The target is a bacterial peptidase M15A C-terminal domain-containing protein, and the sequence used here may be just one domain of it. The site is a mostly helical surface, where aromatic and aliphatic side chains lie among charged ones, with adjoining loops.

Target sequence: MILKEGVRTLGVSRELIIAFIIVNEVFRYFDYQFVVTSITDSKHSYKSLHYSGNAFDLRTRHIKDSKIIETIVNVIKERLGKDYDVVLEPDHIHIEYQPVF

The binder is a nanobody (VHH) of 120 residues, starting as: DVQLVESGGGLVQAGGSLGLSCAASGTTSRFLGMGWYRQAPGKQREMVATSFAFGVTKYADSAKGRFTISRDNAKNTVYLQMNSLKPEDTAVYYCNYERVNGDRSSEDYWGQGTQVTVSS

Predicted structure:
């Protein structure tokens, strides 16, 4: 796992650390660098203000093949489970811990 | 270099069951996915079920609850158990295998296809 210059880890939740481990295993299997480009503490709607959610972005531009990216996204979604949102964007994957309660 | 040997298929009554298998010869290093697609006459080929790396499975909505994909990693073989078959499941079923090449591109392989016919 590589952090892009300027990325800070202070305040990262346990649930985000679990996501880093799972994502790192997937990227190591496919022999791609796992590069974290941003880390955010995001909150959703007014109703979810009782939760502290964490999110991060990871780089995809070094992965030229769209089938490999799609496979990575599918594997990460399933392994993380329902409490995480995994969103493919044009040049990164956004991952956010979103518990329901 | 990957070769796929499909087996199964045939004619079955509605409500019946059928099992398909597909064996891949070759390396499984950096395997992406292996699974089943189908194509009915006059329709586009569609995904039915896929077993991805890390044992992750995905199903088309039409297959959920009726079909089960499983994989034997030691044999590089994927199985599709089809239960509660309907006439609309009639199609040619194709095995698909995908891997990452040494140049970090994806490569896919297709079986010859096997006919599944579900009579009413």
């Amino acid at each position: 796992m590589i952090l892009k210059e300027g990325v800070r880890t202070l305040g990262v939740s346990r649930e985000l650390i679990i996501a880093f481990i799972i994502v790192n295993e997937v990227f190591r299997y496919f022999d791609y660098q796992f590069v974290v480009t941003s880390i955010t503490d995001s909150k959703h709607s007014y109703k979810s203000l009782h939760y502290s959610g964490n999110a991060f972005d990871l780089r995809t531009r070094h992965i030229k093949d769209s089938k490999i990216i799609e496979t990575i996204v599918n594997v990460i979604k399933e392994r993380l489970g329902k409490d995480y949102d995994v969103v493919l964007e044009p040049d990164h994957i956004h991952i956010e811990y979103q518990p329901v309660f | 270099d990957v070769q796929l040997v499909e087996s199964g298929g045939g004619l079955v009554q509605a409500g019946g069951s059928l099992g398909l298998s597909c064996a891949a010869s070759g390396t499984t290093s950096r395997f992406l996915g292996m699974g089943w697609y189908r194509q009915a006459p006059g329709k586009q080929r569609e995904m039915v079920a896929t077993s991805f790396a890390f044992g992750v499975t995905k199903y088309a909505d039409s297959a959920k609850g009726r079909f089960t994909i499983s994989r034997d990693n030691a044999k590089n073989t994927v199985y599709l158990q089809m239960n509660s078959l309907k006439p609309e499941d009639t199609a040619v079923y194709y095995c698909n295998y995908e891997r990452v090449n040494g140049d970090r591109s994806s490569e896919d392989y297709w079986g010859q296809g096997t006919q599944v016919t579900v009579s009413s």

All structures and outcomes described here are predicted by a model, and none has been measured. Residues are numbered sequentially along each chain, not by an antibody scheme. Replacements are always in the binder, and each variant is built on and compared with the baseline, the best design so far.

At the start, the binder's CDR1 lies against target Y29, F30, I68 and T71. CDR2 covers target E25, V26, Y29, V75, E78 and R79. CDR3 meets target F30, K67 and I68 and reaches the loop residues D31, Y32 and D65.

The first variant, S105R, replaces a CDR3 serine that only grazes target D65 and I68. Computed binding stays about the same, and the baseline is kept. The arginine brushes those residues and target K64 but forms no salt bridge, which may be why the added charge makes little difference.

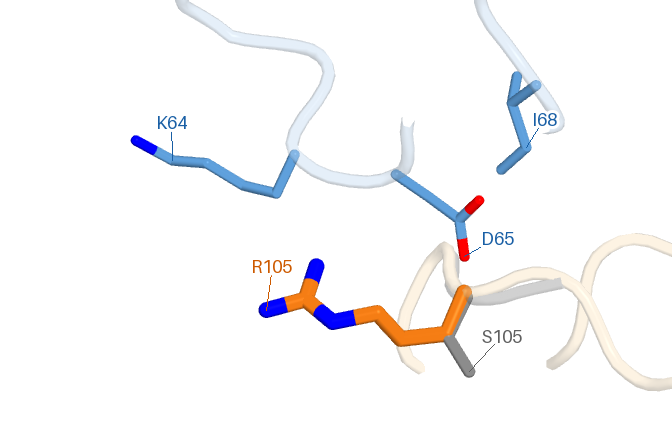
S105R beside target K64, D65 and I68, with the old side chain gray, the new one orange and target residues blue. These views use one predicted model apiece and draw its polar contacts as dashes; some don't hold up in repeat predictions, and the text doesn't count them.

A53P+R104K changes two loops. In CDR2, A53 rests on target Y29. In CDR3, R104 forms a salt bridge with target D31, hydrogen-bonds to its backbone, and meets target Y32 through both packing and a backbone hydrogen bond. The result is a predicted gain, and both replacements enter the baseline. P53 still touches Y29, while K104 keeps everything except the hydrogen bond to Y32. Proline may stiffen CDR2 in a useful shape, but no new contact explains the gain, and neither replacement can be credited alone.

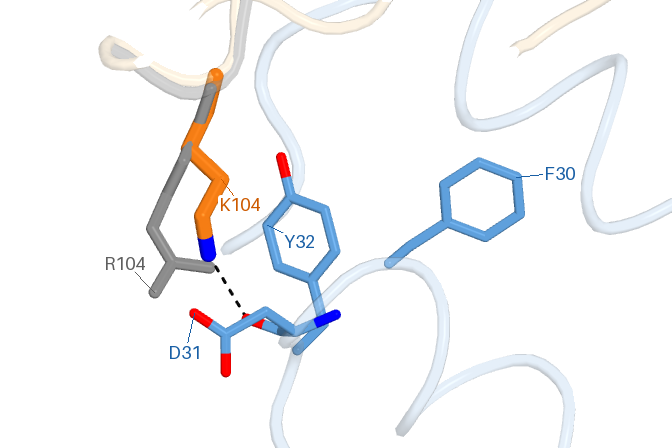
R104K with target F30, D31 and Y32.

L32F+K58N+K104W+S105H spans all three CDRs. L32 in CDR1 sits against target F30, I68 and T71, and K104 engages target D31 and Y32. K58 in CDR2 skims target N74, as S105 does target D65 and I68. Computed binding goes down sharply, and the variant is dropped. It cannot be placed reliably on the target, so its contacts are unknown. Crowding at binder position 32 and loss of the charge at 104 are both plausible causes.

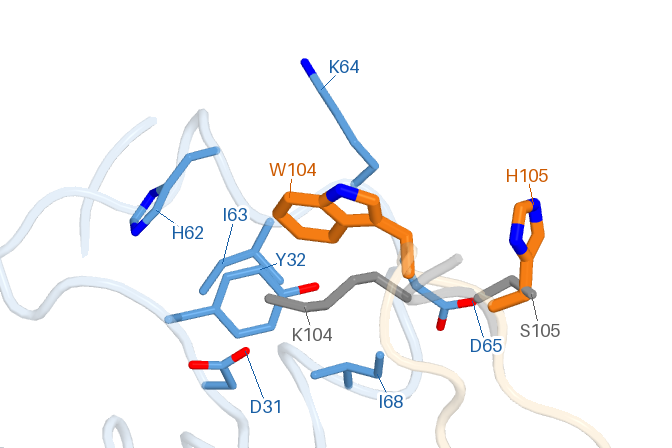
K104W and S105H laid onto the baseline's pose, with target D31, Y32, H62, I63, K64, D65 and I68.

In F54Y+V100W, two hydrophobic residues grow. F54 in CDR2 is surrounded by target E25, V26, Y29, V75 and R79, while V100 in CDR3 leans on target F30 and I68. This pair is expected to reduce affinity greatly and is not kept. No dependable binding arrangement emerges. There may be no room for the hydroxyl at 54 or the indole at 100, but the two effects cannot be separated.

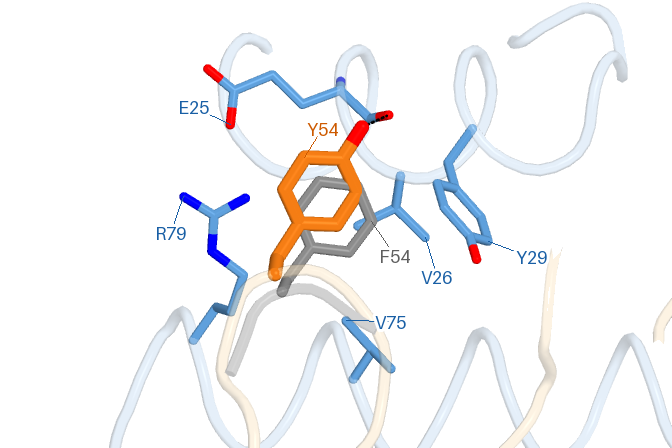
F54Y among target E25, V26, Y29, V75 and R79.

R30F+L32Y+K104M+D108M removes three charges and enlarges the leucine that contacts target F30, I68 and T71. R30 in CDR1 lies along target Y29 and F30, and K104 pairs with target D31. D108 in CDR3, which initially formed a salt bridge with target K67, has no steady partner in this baseline. A large predicted loss follows, leaving the baseline unchanged. The bound position is uncertain, though a ring at binder position 32 and the missing lysine charge are again reasonable suspects.

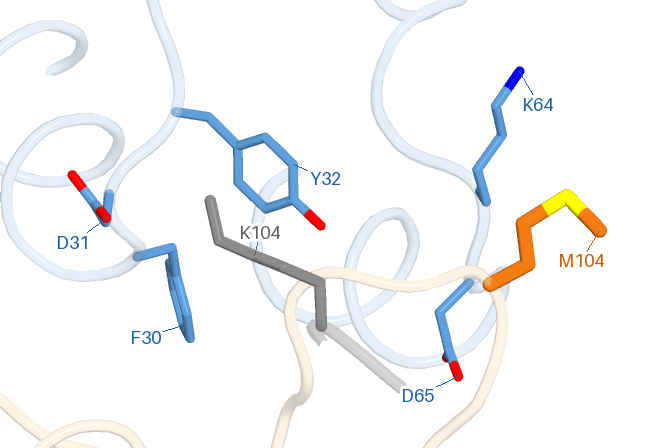
K104M laid onto the baseline's pose, with target F30, D31, Y32, K64 and D65.

R30K shortens the residue lying along target Y29 and F30 while keeping its charge. Predicted affinity is essentially unchanged, so arginine stays. K30 touches target Y29, hydrogen-bonds to its backbone and forms a salt bridge with target D31. Meanwhile binder K104 loses its own bridge to D31 and gains a hydrogen bond to the backbone of target F30. The two lysines appear to trade one partner, with no net benefit.

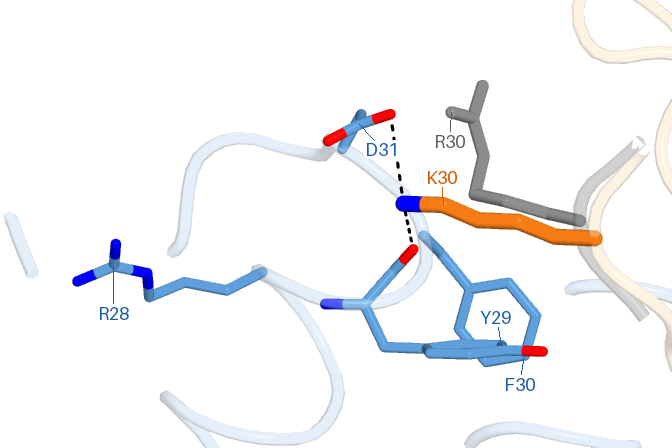
R30K with target R28, Y29, F30 and D31.

K58L puts a hydrophobic side chain in place of the CDR2 lysine that skims target N74. Computed binding goes down, and the lysine is retained. The leucine makes only glancing contact with target E78. It may give up a favorable charge near that glutamate without burying enough surface to compensate.

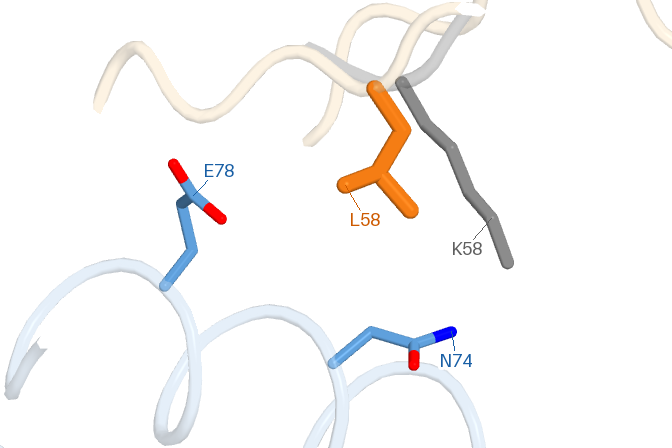
K58L near target N74 and E78.

Next is L32W+F54K+V56G+S105H. L32 contacts target F30, I68 and T71, and F54 occupies the patch around target V26, Y29 and V75. V56 in CDR2 covers target V75 and E78, while S105 lies at the rim by target D65 and I68. The predicted loss is large, and nothing is carried forward. With no trustworthy complex to inspect, chemistry suggests that lysine and glycine strip hydrophobic packing from CDR2 while tryptophan crowds CDR1.

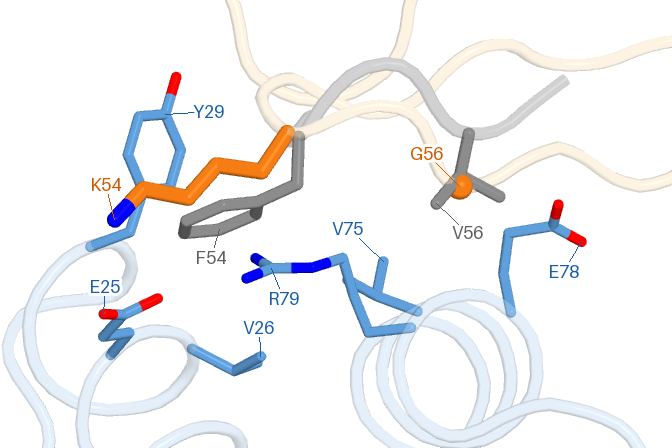
F54K and V56G with target E25, V26, Y29, V75, E78 and R79.

R30K+F54Y+V56F+K58L alters the arginine on target Y29 and F30, plus a row of CDR2 residues: F54 in its patch, V56 on target V75 and E78, and K58 near target N74. Computed binding falls steeply, so the baseline stands. The model finds no convincing placement. Since R30K alone is neutral and K58L alone costs less, suspicion falls on the larger side chains at 54 and 56.

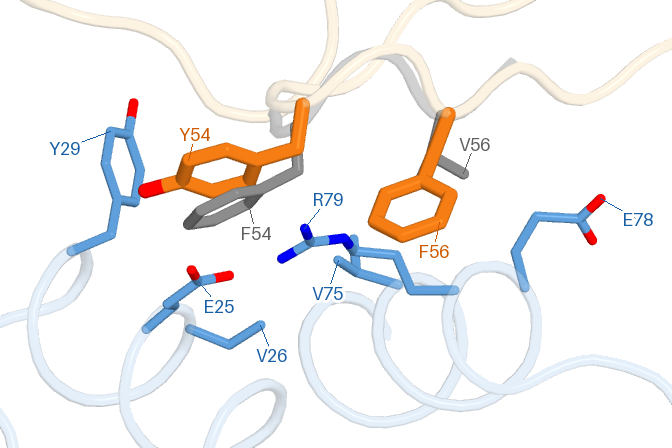
F54Y and V56F laid onto the baseline's pose, with target E25, V26, Y29, V75, E78 and R79.

F52L exchanges a CDR2 ring that rests on target T71 and V75 for a smaller aliphatic group. It is expected to enhance affinity and joins the baseline. L52 keeps only the contact with V75, and binder K104 gains packing against target D31. The smaller residue may let the loops settle more comfortably, a reminder that touching more residues need not mean fitting better.

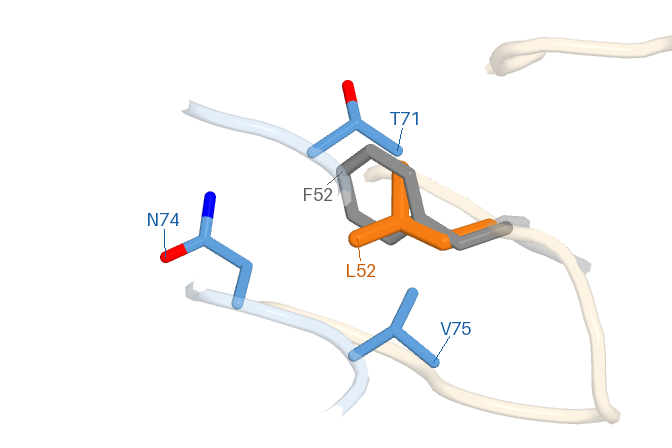
F52L beside target T71, N74 and V75.

L32Y+V56R+S105N+S106V changes the leucine on target F30, I68 and T71, the valine on target V75 and E78, and two CDR3 serines. S105 is peripheral, whereas S106 hydrogen-bonds to target D65 through both backbone and side chain and touches target K67. The variant brings a large predicted loss and is set aside. Its geometry is unresolved, but valine cannot supply the serine's hydroxyl, and the bigger residues at binder positions 32 and 56 may disturb packing.

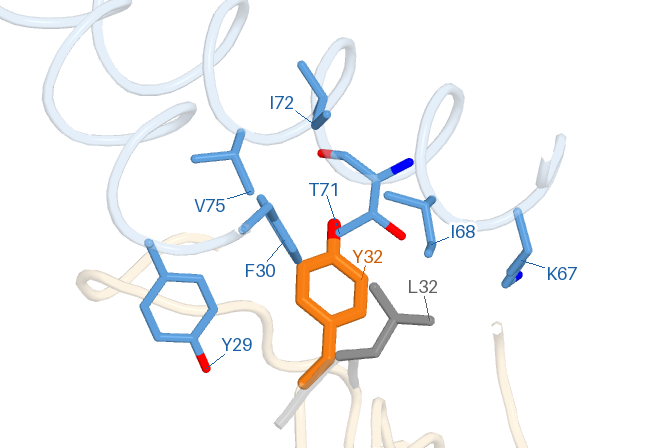
L32Y laid onto the baseline's pose, with target Y29, F30, K67, I68, T71, I72 and V75.

D108E lengthens an acidic CDR3 residue that has no lasting contact with the target. Computed binding holds level, and aspartate remains. The glutamate finds no steady partner either, which probably explains why the extra reach matters so little.

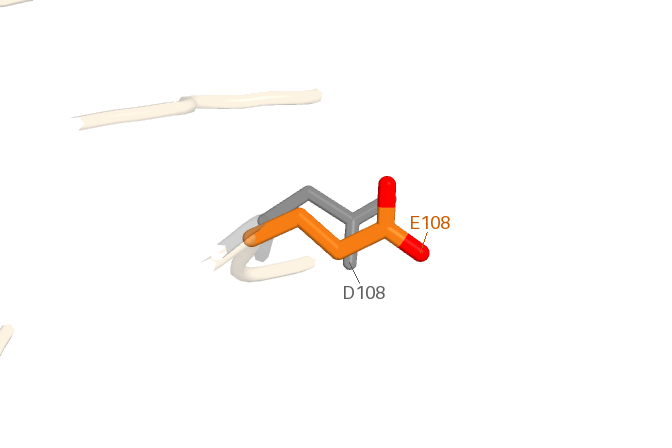
D108E, with no target residue close enough to be drawn.

F54R+S106Y replaces the ring lying among target E25, V26, Y29, V75 and R79, along with the serine bonded to target D65. The pair is expected to reduce affinity severely and is discarded. No reliable complex is obtained. Arginine would bring a positive charge close to the target's valines and R79, and tyrosine is probably too long to reproduce the serine's side-chain hydrogen bond.

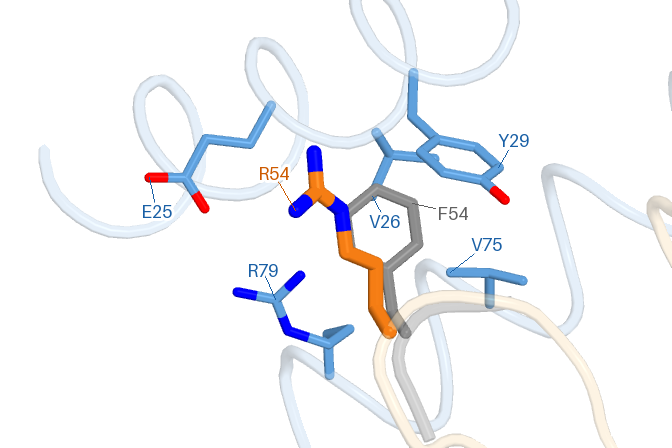
F54R among target E25, V26, Y29, V75 and R79.

L52R+F54W+V56I+S106N changes three CDR2 residues that all touch target V75, together with the serine at target D65. Computed binding goes far down, and the baseline is unchanged. Because the binder's placement is doubtful, the cause can only be inferred. Added charge and bulk around one valine may overfill that surface, and asparagine may not match the serine's bonding geometry.

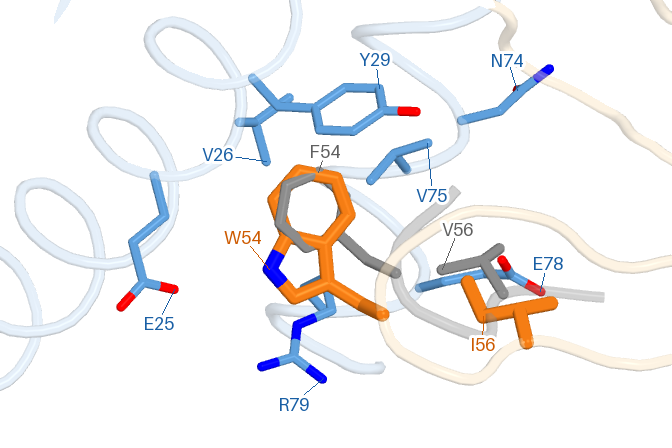
F54W and V56I with target E25, V26, Y29, N74, V75, E78 and R79.

L32Y now appears alone, replacing the leucine against target F30, I68 and T71. The outcome is a large predicted loss, so leucine stays. The tyrosine contacts target F30, K67 and T71 but no longer I68. Elsewhere, binder D108 gains a salt bridge with target K67, and binder K104 loses its packing on target D31. The ring seems to fit poorly and shift the interface. This replacement could by itself account for the losses of the earlier variants containing it.

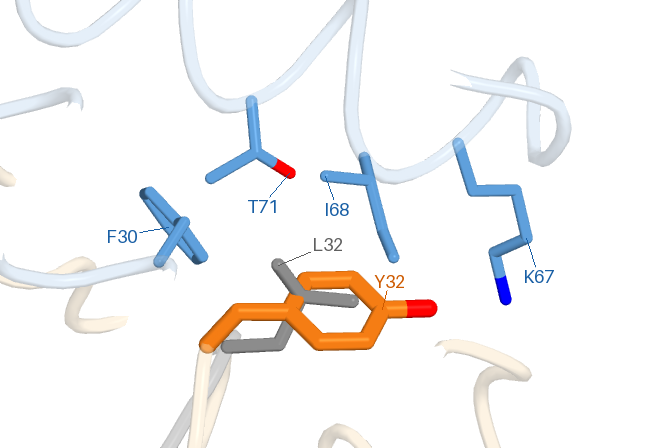
L32Y with target F30, K67, I68 and T71.

F31A+S105G trims two side chains. F31 in CDR1 makes a backbone hydrogen bond to target Y29, and S105 lightly touches target D65 and I68. Computed binding goes down, and neither replacement is kept. Those contacts all survive, and binder K104 even regains a backbone hydrogen bond to target Y32, so the contacts do not explain the loss. The ring may support the shape of CDR1, or glycine may loosen CDR3.

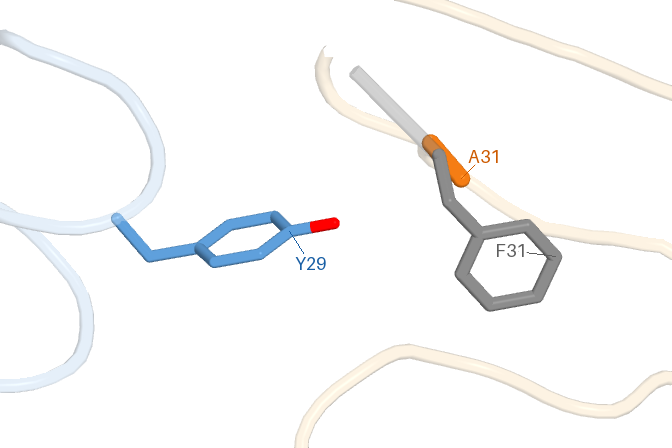
F31A beside target Y29.

Consider R30K+K58L+R99E+D108E. In the current baseline, R30 lies on target Y29 and F30 and hydrogen-bonds to the Y29 backbone, while K58 rests on target N74. Neither R99 nor D108 in CDR3 has a steady target contact. The combination gives a predicted gain and becomes the baseline. K30 keeps both interactions with Y29, leaves F30 and takes over the salt bridge to target D31 from binder K104. L58 now sits against both target N74 and E78, while binder E99 and E108 remain without steady partners.

Tried singly on earlier baselines, R30K and D108E are neutral and K58L is unfavorable. The gain could come from R99E, perhaps through loop shape or overall charge, from the combination, or from the presence of L52. No variant distinguishes these possibilities.

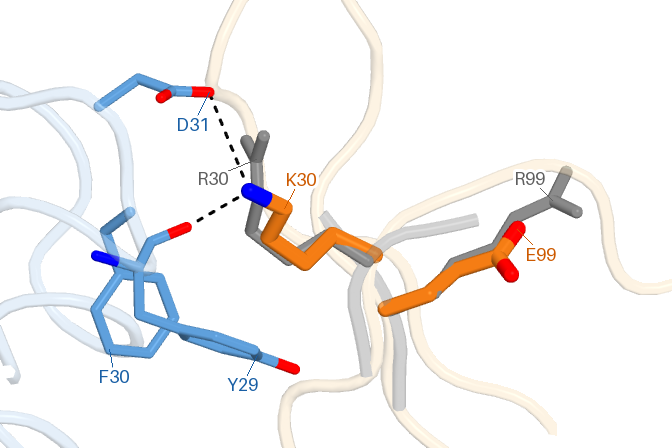
R30K and R99E with target Y29, F30 and D31.

E98Q neutralizes a CDR3 glutamate that lies against target K67 and forms a salt bridge with it. There is no appreciable change in computed binding, and glutamate is kept. Glutamine preserves the packing without the bridge. That ion pair may be worth little, as is common where water competes for the charges.

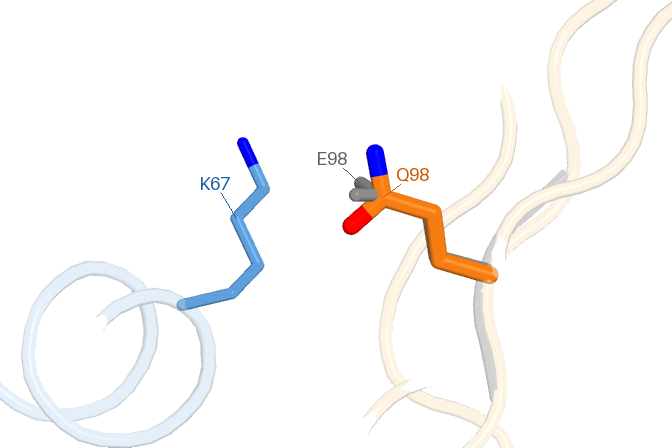
E98Q beside target K67.

S29G+L32M+E98Q+D103R alters the leucine on target F30, I68 and T71 and the glutamate paired with target K67. The other two residues, S29 in CDR1 and D103 in CDR3, make no consistent target contact. Predicted affinity is about the same, so the baseline stays. M32 retains the leucine's partners and adds K67, which Q98 now only brushes. Flexible methionine apparently fits where tyrosine does not, although opposing effects could be hidden in the combination.

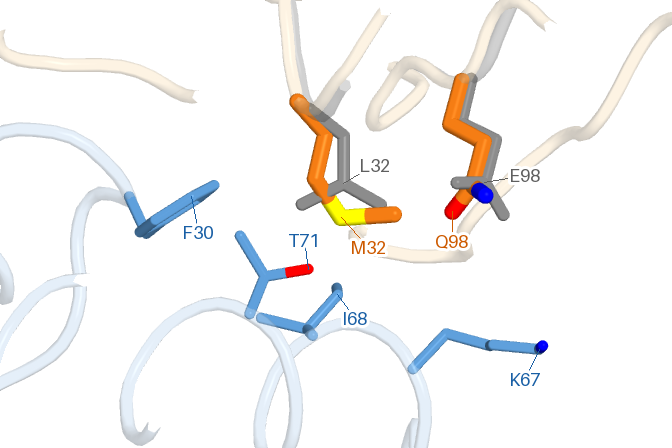
L32M and E98Q with target F30, K67, I68 and T71.

The best design overall carries R30K+F52L+A53P+K58L+R99E+R104K+D108E. It shows a large predicted gain over the start, and its interface is modelled with confidence.

Final sequence: DVQLVESGGGLVQAGGSLGLSCAASGTTSKFLGMGWYRQAPGKQREMVATSLPFGVTLYADSAKGRFTISRDNAKNTVYLQMNSLKPEDTAVYYCNYEEVNGDKSSEEYWGQGTQVTVSS

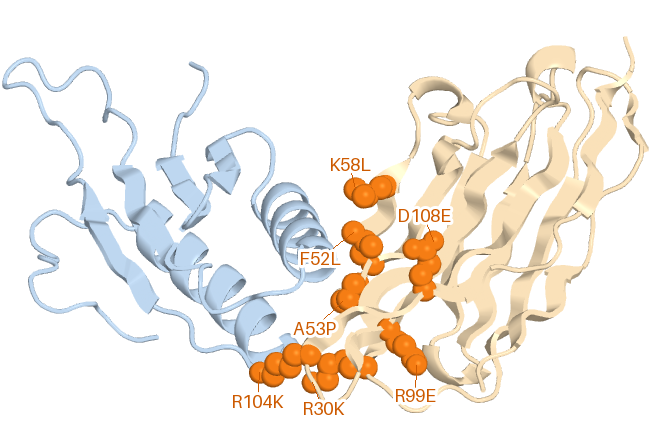
The final complex, with the target pale blue, the binder pale orange and side chains that differ from the start as orange spheres.

Against this target, the predictions favor a closely fitted hydrophobic center. Binder position 32 suits an aliphatic residue against target F30, I68 and T71, either leucine or apparently methionine, with binder V100 sharing that surface. In CDR2, the favored arrangement has F54 among target V26, Y29 and V75, flanked by P53 and V56, with leucine preferred to phenylalanine at 52. Every variant changing 54, 56 or 100 shows a large predicted loss, though always alongside other replacements. Leucine at 58 is favored only in the combination with binder K30, E99 and E108.

Around that center, the favored design places lysines at binder positions 30 and 104 near target D31, keeps the backbone hydrogen bond from binder F31 to target Y29, and uses a small hydroxyl side chain, S106, to engage target D65. Charge appears less important at binder positions 98 and 105. The predictions argue most directly against tyrosine at binder position 32. Less directly, they discourage other rings there, added bulk or charge in the hydrophobic center, bulky uncharged residues at 104, replacing S106, and trimming F31 and S105 together.